Side-chain substitutions in a minibinder for a DivIVA domain-containing protein

The starting design is a helical minibinder of 69 residues, modelled with its second and third helices against the target, a DivIVA domain-containing protein.

Starting design: MSEDEKILEKIKEKVDPFEFKVVKYLYKHVKSPKSDVSLEEFKKILKHLEGADEEAYELLIELYKRMKS

Target: MADTTFPRMSGWKNGYDPKQVDSFFKRARESFERPTPQPGDLDSRAVRTVGFDLVRKGYHVAVVDAALDRLEDAFAKQARDRLIAQSGQDAWVQELTRVAASLRGRLVREAGERFDSPPAGVIGYDIAQVDDMCEKVNAYFTQGVAMSVDQVRRVLFKTAKGNKAYDEDQVDAFIDRVVEVMASVD

Here is the predicted structure of the unmutated complex.
Amino acid sequence: MADTTFPRMSGWKNGYDPKQVDSFFKRARESFERPTPQPGDLDSRAVRTVGFDLVRKGYHVAVVDAALDRLEDAFAKQARDRLIAQSGQDAWVQELTRVAASLRGRLVREAGERFDSPPAGVIGYDIAQVDDMCEKVNAYFTQGVAMSVDQVRRVLFKTAKGNKAYDEDQVDAFIDRVVEVMASVD
Amino acid sequence: MSEDEKILEKIKEKVDPFEFKVVKYLYKHVKSPKSDVSLEEFKKILKHLEGADEEAYELLIELYKRMKS
């Protein structure tokens, strides 16, 4: 990777802390360039979930977010290429098909019943918002409705408790699998 | 519409919709001049498509032969 230099925010809006962004992209470059994965290396999930503090005159948020999207794609491709090199196209297609079947299993359930409730007293994701995303994902798969992987990557759900919430871990795992399939087949 | 596209549309009607996304991936990959996927390897891969009916498998084999001709 070349050195990353991002424009700064101006006016009243803060941007991402340049020190945090630069440190993360340095770690990303080091992880990506390693011939074989090492414990502690960044991967596509780490890129998707990273957050930075907002500071005055920090890096332009939209530009950094776009760069993170490209970086996530690069890590996902690298992982796929390694699997193919190790185990062949058959293994990759088997995994892709298994993941697609898992998505179907969640998506065919009725609204409000797609995921478990969180444990008692634990915050989860708003059921209505998660189900709305699931309907859009289902239309993408079954009706060919266009949907970008970036829309799924950036999805935010309101928090909820009790009978209005889905378990965060289950929903997050589902979203990860949707991103994996969409990025691989589109 | 090309003949490959006509075959793909027939396959779309005969496989599980989630698996059809995998079929389109295979089409792009195997069609690539850099691909060295053999017919026997392709048949092995097709067994993962459990939602495809027998006609879909036949159409996929026809598509493979066109891609490699």
């Amino acid at each position: 990777m070349a050195d990353t230099t991002f424009p700064r925010m101006s006016g009243w809006k803060n941007g991402y802390d340049p020190k945090q962004v630069d440190s993360f992209f340095k770690r990303a470059r080091e992880s990506f360039e390693r011939p074989t994965p090492q414990p502690g290396d960044l991967d596509s999930r780490a890129v998707r979930t990273v957050g930075f503090d907002l500071v005055r005159k920090g890096y332009h948020v939209a530009v950094v977010d776009a760069a993170l999207d490209r970086l996530e794609d690069a890590f996902a491709k690298q992982a796929r290429d390694r699997l193919i090199a190790q185990s062949g196209q058959d293994a990759w297609v088997q995994e892709l098909t298994r993941v697609a079947a898992s998505l179907r299993g969640r998506l065919v359930r009725e609204a409000g019943e797609r995921f478990d409730s969180p444990p008692a007293g634990v915050i989860g994701y708003d059921i209505a918002q998660v189900d709305d995303m699931c309907e859009k994902v289902n239309a993408y798969f079954t009706q060919g409705v266009a949907m970008s992987v970036d829309q799924v990557r950036r999805v935010l759900f309101k928090t909820a408790k009790g009978n209005k919430a889905y378990d965060e871990d289950q929903v997050d795992a589902f979203i990860d699998r949707v991103v994996e399939v969409m990025a691989s087949v589109d | 519409m090309s003949e490959d596209e006509k075959i793909l549309e027939k396959i779309k009607e005969k496989v599980d919709p989630f698996e059809f996304k995998v079929v389109k991936y295979l089409y792009k990959h195997v069609k690539s001049p850099k691909s060295d996927v053999s017919l026997e390897e392709f048949k092995k891969i097709l067994k993962h498509l459990e939602g495809a009916d027998e006609e879909a498998y036949e159409l996929l084999i026809e598509l493979y032969k066109r891609m490699k001709s």

On the binder's second helix, Phe18 lies among target Leu103, Arg104, Leu107, Phe141 and Thr142, while nearby Asp16 forms a salt bridge with Arg104. Binder Lys21, Val22, Tyr25 and His29 continue this face toward target Trp92 and Gln89. From the third helix, Lys44, Ile45 and His48 gather around target Asp90.

All structures and outcomes here are computational predictions about the interface, not measurements. Each mutant is made from, and compared with, the best design so far, called the parent.

1. Q: What does His29→Asn, in the second helix, do?

A: Predicted affinity is essentially unchanged, and the parent stays. Histidine hydrogen-bonds to target Gln89 and rests against it, whereas the smaller asparagine only grazes it. This suggests that the contact contributes little in the starting design.

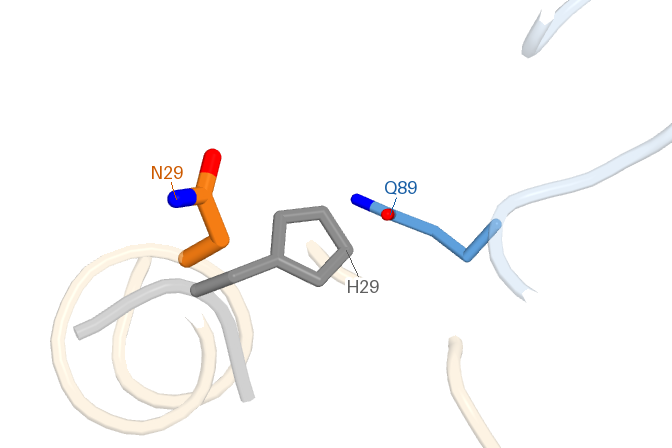
His29→Asn beside target Gln89, with the old side chain in gray, the new one in orange and the target's residues in blue. In every panel, a dashed line is a polar contact in that particular model; the text counts only contacts that most of the models share.

2. Q: How does Lys44→His/Leu49→Met, in the third helix and the following loop, fare?

A: It comes out far behind in the prediction. In the parent, Lys44 lies against target Asp90 and Leu49 just reaches target Thr97. Removing a positive charge beside an aspartate may hurt, but the mutant cannot be placed reliably, and neither substitution is tested alone.

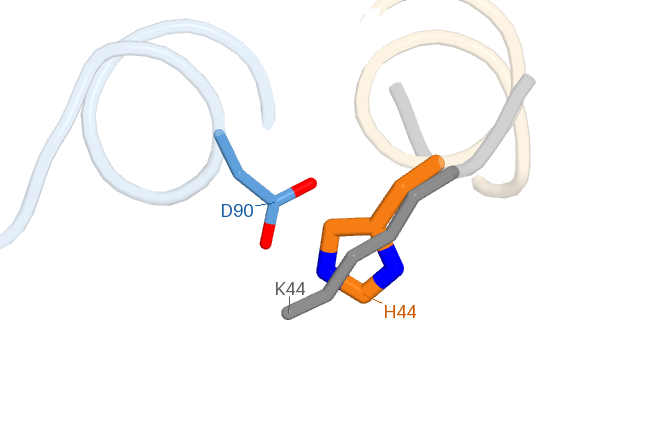
Lys44→His near target Asp90, with the mutant superimposed on the parent's pose.

3. Q: What happens with His48→Thr in the third helix?

A: The modelled interaction gets weaker. His48 hydrogen-bonds to target Asp90 and lies against both it and Gln94. Threonine may be too short to do the same, although the mutant's position on the target is uncertain.

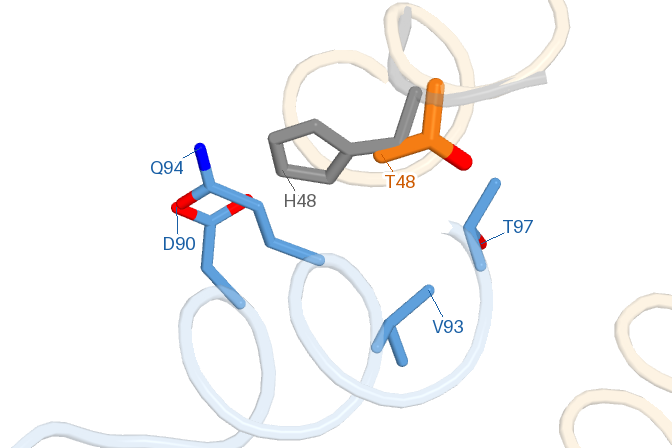
His48→Thr overlaid on the parent's pose, with target Asp90, Val93, Gln94 and Thr97.

4. Q: And Lys44→Asn/Ile45→Lys, on the same helix?

A: Predicted affinity decreases sharply, and no dependable binding arrangement emerges. The parent's Ile45 sits against target Gln89, Asp90 and Val93. A charged lysine plausibly suits the nonpolar valine less well, but losing Lys44 beside Asp90 could also contribute.

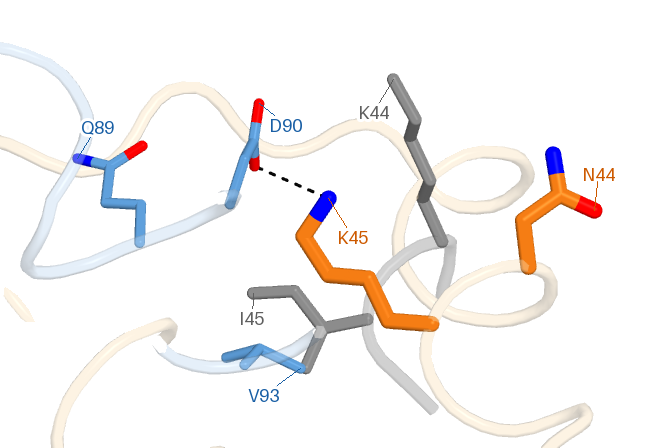
Lys44→Asn/Ile45→Lys with target Gln89, Asp90 and Val93.

5. Q: Where does Leu26→Arg/Leu49→Phe leave the design?

A: Far behind the parent in the prediction. Leu26, on the second helix, only skims target Val93, as Leu49 does Thr97. Arginine may bring bulk and charge too near a nonpolar surface, but without a trustworthy pose the loss cannot be assigned to either substitution.

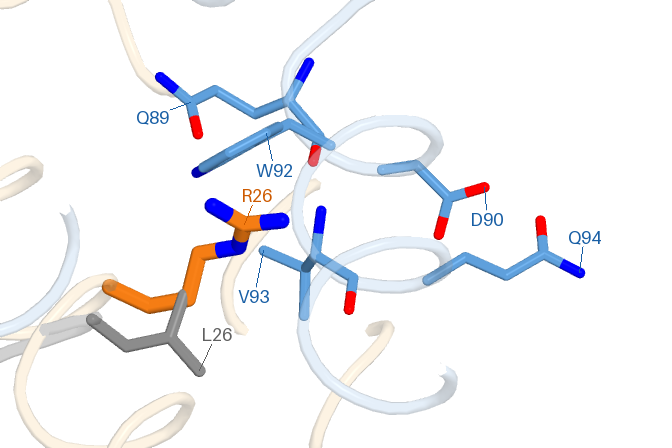
Leu26→Arg superimposed on the parent's pose, near target Gln89, Trp92 and Val93.

6. Q: What follows from His29→Tyr/His48→Val, one substitution on each contacting helix?

A: Predicted affinity decreases. The parent's histidines hydrogen-bond to target Gln89 and Asp90, respectively, and the mutant's contacts are unresolved. A valine side chain cannot hydrogen-bond, which fits the earlier loss with threonine, though Tyr29 may share responsibility.

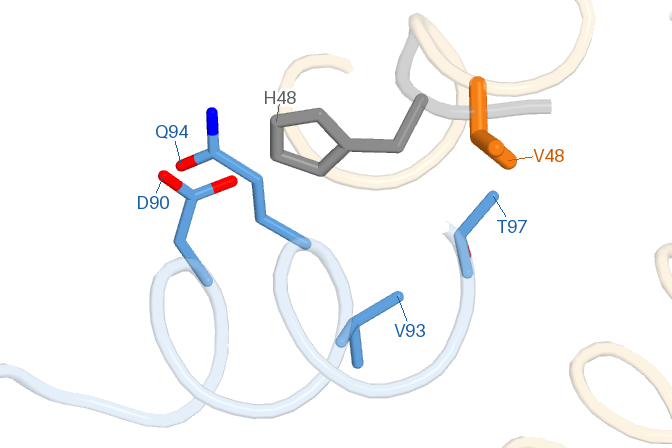
His48→Val laid over the parent's pose, with target Asp90, Val93, Gln94 and Thr97.

7. Q: How does Ile45→Phe/His48→Lys compare with the parent?

A: The modelled interaction gets much weaker, with no clear placement for the binder. Both original residues meet the target helix around Asp90. Phenylalanine may crowd the space that isoleucine fills, and any attraction between lysine and Asp90 is evidently insufficient to rescue the pair.

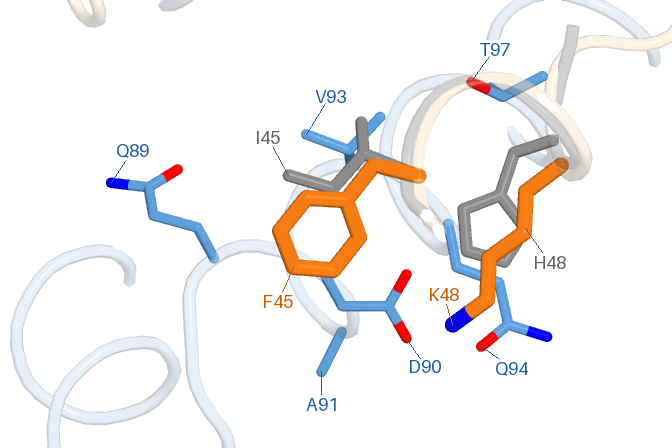
Ile45→Phe/His48→Lys overlaid on the parent's pose, facing target Gln89, Asp90, Val93 and Gln94.

8. Q: What about Lys28→Ile/His48→Tyr?

A: This mutant comes out behind in the prediction, and its pose is uncertain. Lys28, on the second helix, only brushes target Val185 and Asp186, while His48 has its hydrogen bond to Asp90. Every mutant replacing His48 has lost ground, suggesting that its size and polarity suit this spot, although only threonine is tested alone.

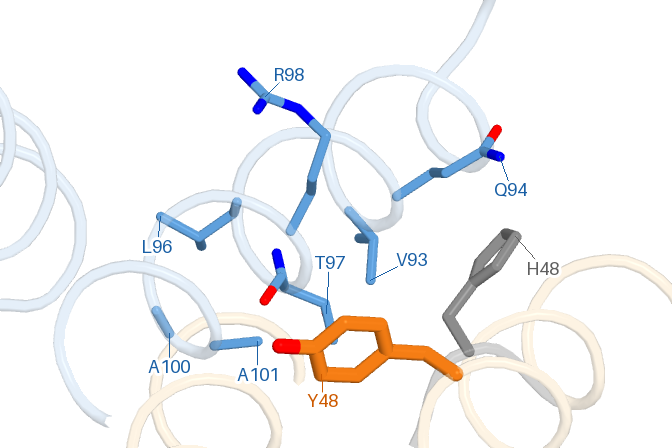
His48→Tyr superimposed on the parent's pose, near target Val93, Gln94 and Thr97.

9. Q: What does Lys21→His, in the second helix, do?

A: Predicted affinity increases, and this mutant becomes the parent. Histidine keeps lysine's contacts with target Tyr140, Phe141 and Val185, and it also meets Val181 and hydrogen-bonds to its backbone. A compact, largely neutral ring probably suits this aromatic, nonpolar site better than a flexible charged chain. Elsewhere, binder Val22 gains contact with target Thr97, and Tyr25 settles against target Gln89 and Val93.

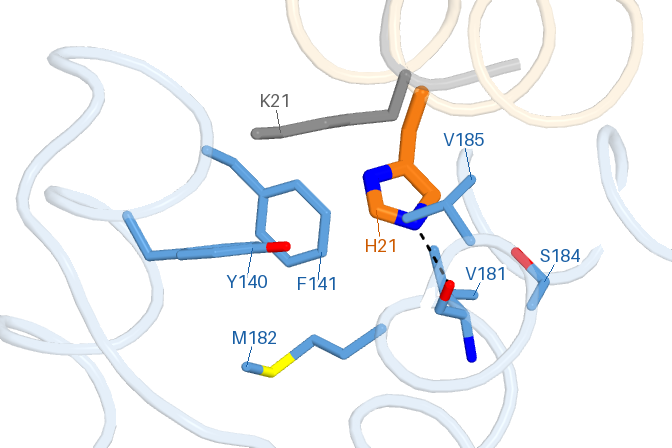
Lys21→His among target Tyr140, Phe141, Val181 and Val185.

10. Q: How does Pro17→Ile, at the start of the second helix, fare?

A: The modelled interaction gets far weaker. Pro17 rests on target Thr142, whereas the isoleucine mutant has no reliable pose. Proline restricts the backbone and often fits a helix's first turn, so it may help position its neighbours Asp16 and Phe18.

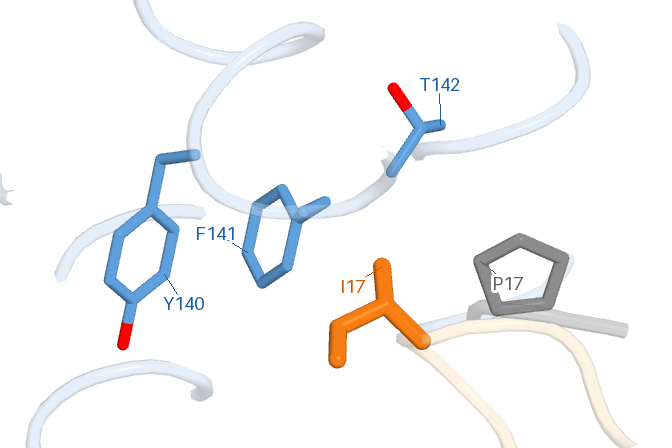
Pro17→Ile beside target Tyr140, Phe141 and Thr142.

11. Q: What comes of Tyr25→Met/Met67→Ile, in the second and fourth helices?

A: The pair comes out ahead in the prediction, and both substitutions are carried forward. Tyr25 hydrogen-bonds to target Gln89 and Trp92 and also touches Arg80, Val93, Leu96 and Ser184. Methionine gives up those bonds and lies against Leu96, Ser184 and Val185. Binder Leu26 now meets target Val93, His29 meets Trp92, and Lys28 shifts its hydrogen bond from the backbone of Val185 to that of Ser184, while Ile45 leaves Asp90. A slimmer side chain may let the helix seat better. Position 67 makes no lasting target contact either way, but an indirect contribution cannot be excluded.

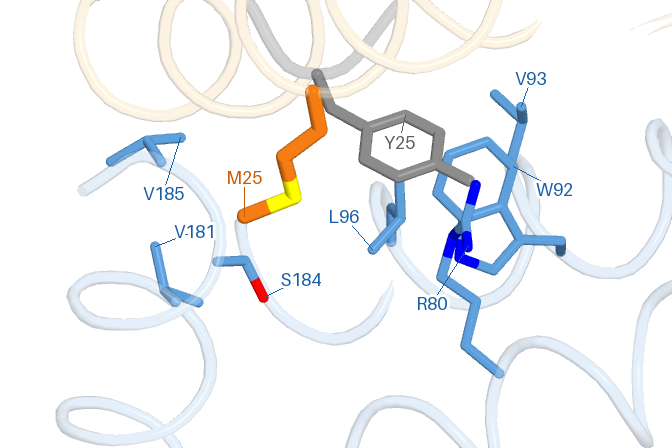
Tyr25→Met with target Trp92, Leu96, Ser184 and Val185.

12. Q: And Met25→Ile/Leu49→Phe?

A: Predicted affinity increases greatly, making this the parent. Ile25 retains methionine's partners and adds target Trp92 and Val181. Phe49 lies against target Val93 and Thr97, where leucine hardly reached Thr97. Binder Glu41 gains contact with target Gln89, and Lys44 and Ile45 with Asp90, while His21 no longer presses on Val181, nor Leu26 and His48 on Val93. Both new side chains plausibly cover nonpolar surface better, though their shares cannot be separated. Phe49 also appeared in the fifth mutant, so that loss may reflect Arg26 or the different parent.

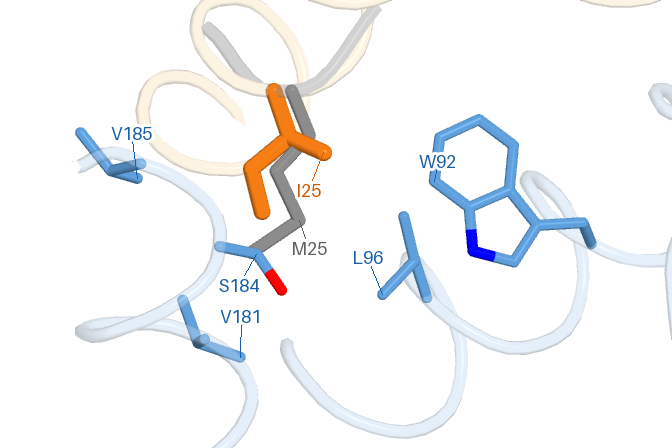
Met25→Ile among target Trp92, Leu96, Val181, Ser184 and Val185.

13. Q: What is the effect of Phe18→Ile/His29→Tyr, at opposite ends of the second helix?

A: The modelled interaction gets weaker. Ile18 keeps target Ala100, Leu103, Arg104 and Phe141 but loses Leu107 and Thr142. Tyr29 preserves histidine's contacts, including the bond to target Gln89, and adds Ile84. Binder Val22, Lys24 and Glu41 also lose contacts, while His21 regains target Val181. The missing aromatic ring at position 18 seems the likelier cause, though it is not tested separately.

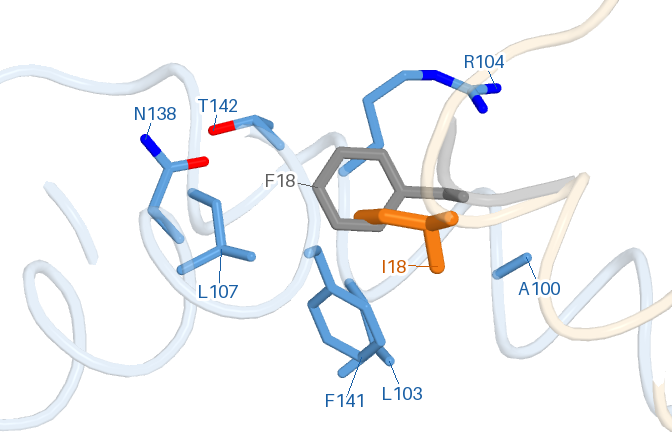
Phe18→Ile with target Leu103, Arg104, Leu107, Phe141 and Thr142.

14. Q: Where does Glu41→Asn/Lys44→Tyr, in the third helix, land?

A: It falls far behind in the prediction. Glu41 touches target Gln89, whereas Asn41 hydrogen-bonds to Asp90 and Gln94 and meets Val93. Position 44 moves from target Asp90 to Gln94. Binder Lys28 and Ser35 also gain hydrogen bonds, but Phe18, Val22 and Lys24 lose contact with target Ala100, Leu96 and Val185, respectively. The binder may have shifted at the second helix's expense, though the contacts alone do not explain so large a loss.

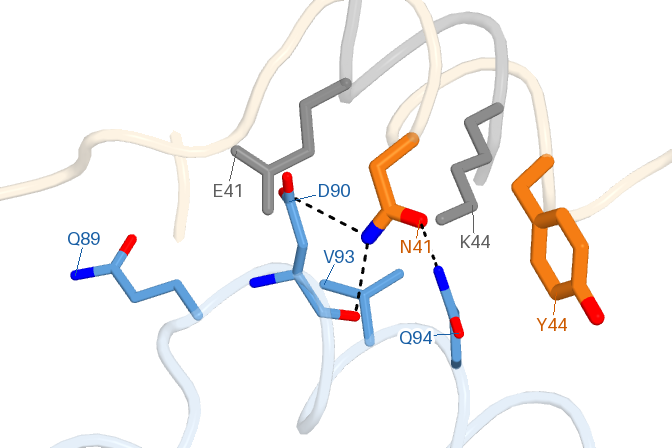
Glu41→Asn/Lys44→Tyr with target Gln89, Asp90, Val93 and Gln94, the parent superimposed on the mutant's pose.

15. Q: What happens with Pro17→Ala/Val22→Tyr, in the second helix?

A: Predicted affinity decreases steeply, and the binder cannot be positioned with confidence. In the parent, Pro17 meets target Thr142 and Val22 fits against Leu96 and Thr97. Tyrosine may be too large there, and replacing the proline was costly before, so either substitution could be responsible.

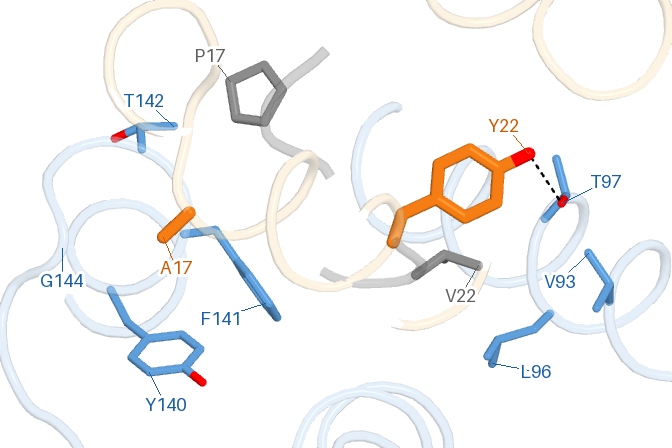
Pro17→Ala/Val22→Tyr with target Leu96, Thr97, Phe141 and Thr142.

The best design overall is the twelfth mutant, which carries Lys21→His/Tyr25→Ile/Leu49→Phe/Met67→Ile relative to the start. It comes out far ahead of the starting design in the prediction, and its interface is modelled with confidence.

Final design: MSEDEKILEKIKEKVDPFEFHVVKILYKHVKSPKSDVSLEEFKKILKHFEGADEEAYELLIELYKRIKS

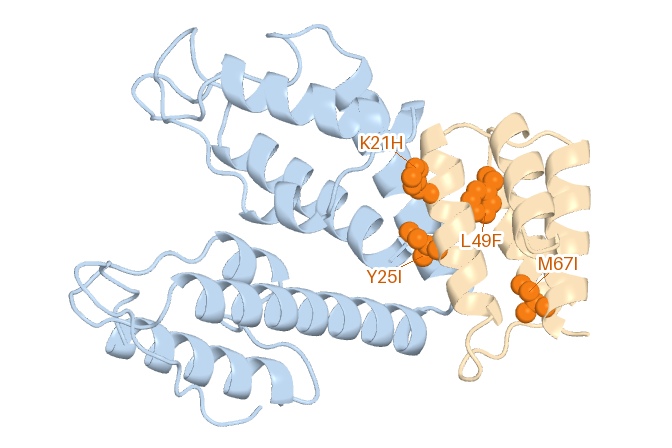
The final complex, with the target in pale blue, the binder in pale orange and the side chains that differ from the start as orange spheres.

Against this target, the predictions favor a closely fitting, largely nonpolar face on the binder's second helix. At one end, Pro17 meets target Thr142, aromatic Phe18 fills the patch around Leu103, Leu107 and Phe141, and Asp16 pairs with Arg104. Further along, they favor histidine at 21 beside target Tyr140 and Phe141, a small residue such as valine at 22, and an aliphatic side chain at 25 against target Trp92, Leu96, Val181 and Val185. The third helix and its loop cover the target from Gln89 to Thr97 with positive Lys44, nonpolar Ile45, hydrogen-bonding His48 and aromatic Phe49.

The evidence is clearest for the preferences at 17, 21 and 48, each tested alone. Paired substitutions suggest also avoiding a smaller residue at 18, extra bulk at 22 or 45, positive charge at 26 or 45, and replacement of Lys44. Extra hydrogen bonds do not by themselves raise predicted affinity here, where the fit of the nonpolar face appears to matter more.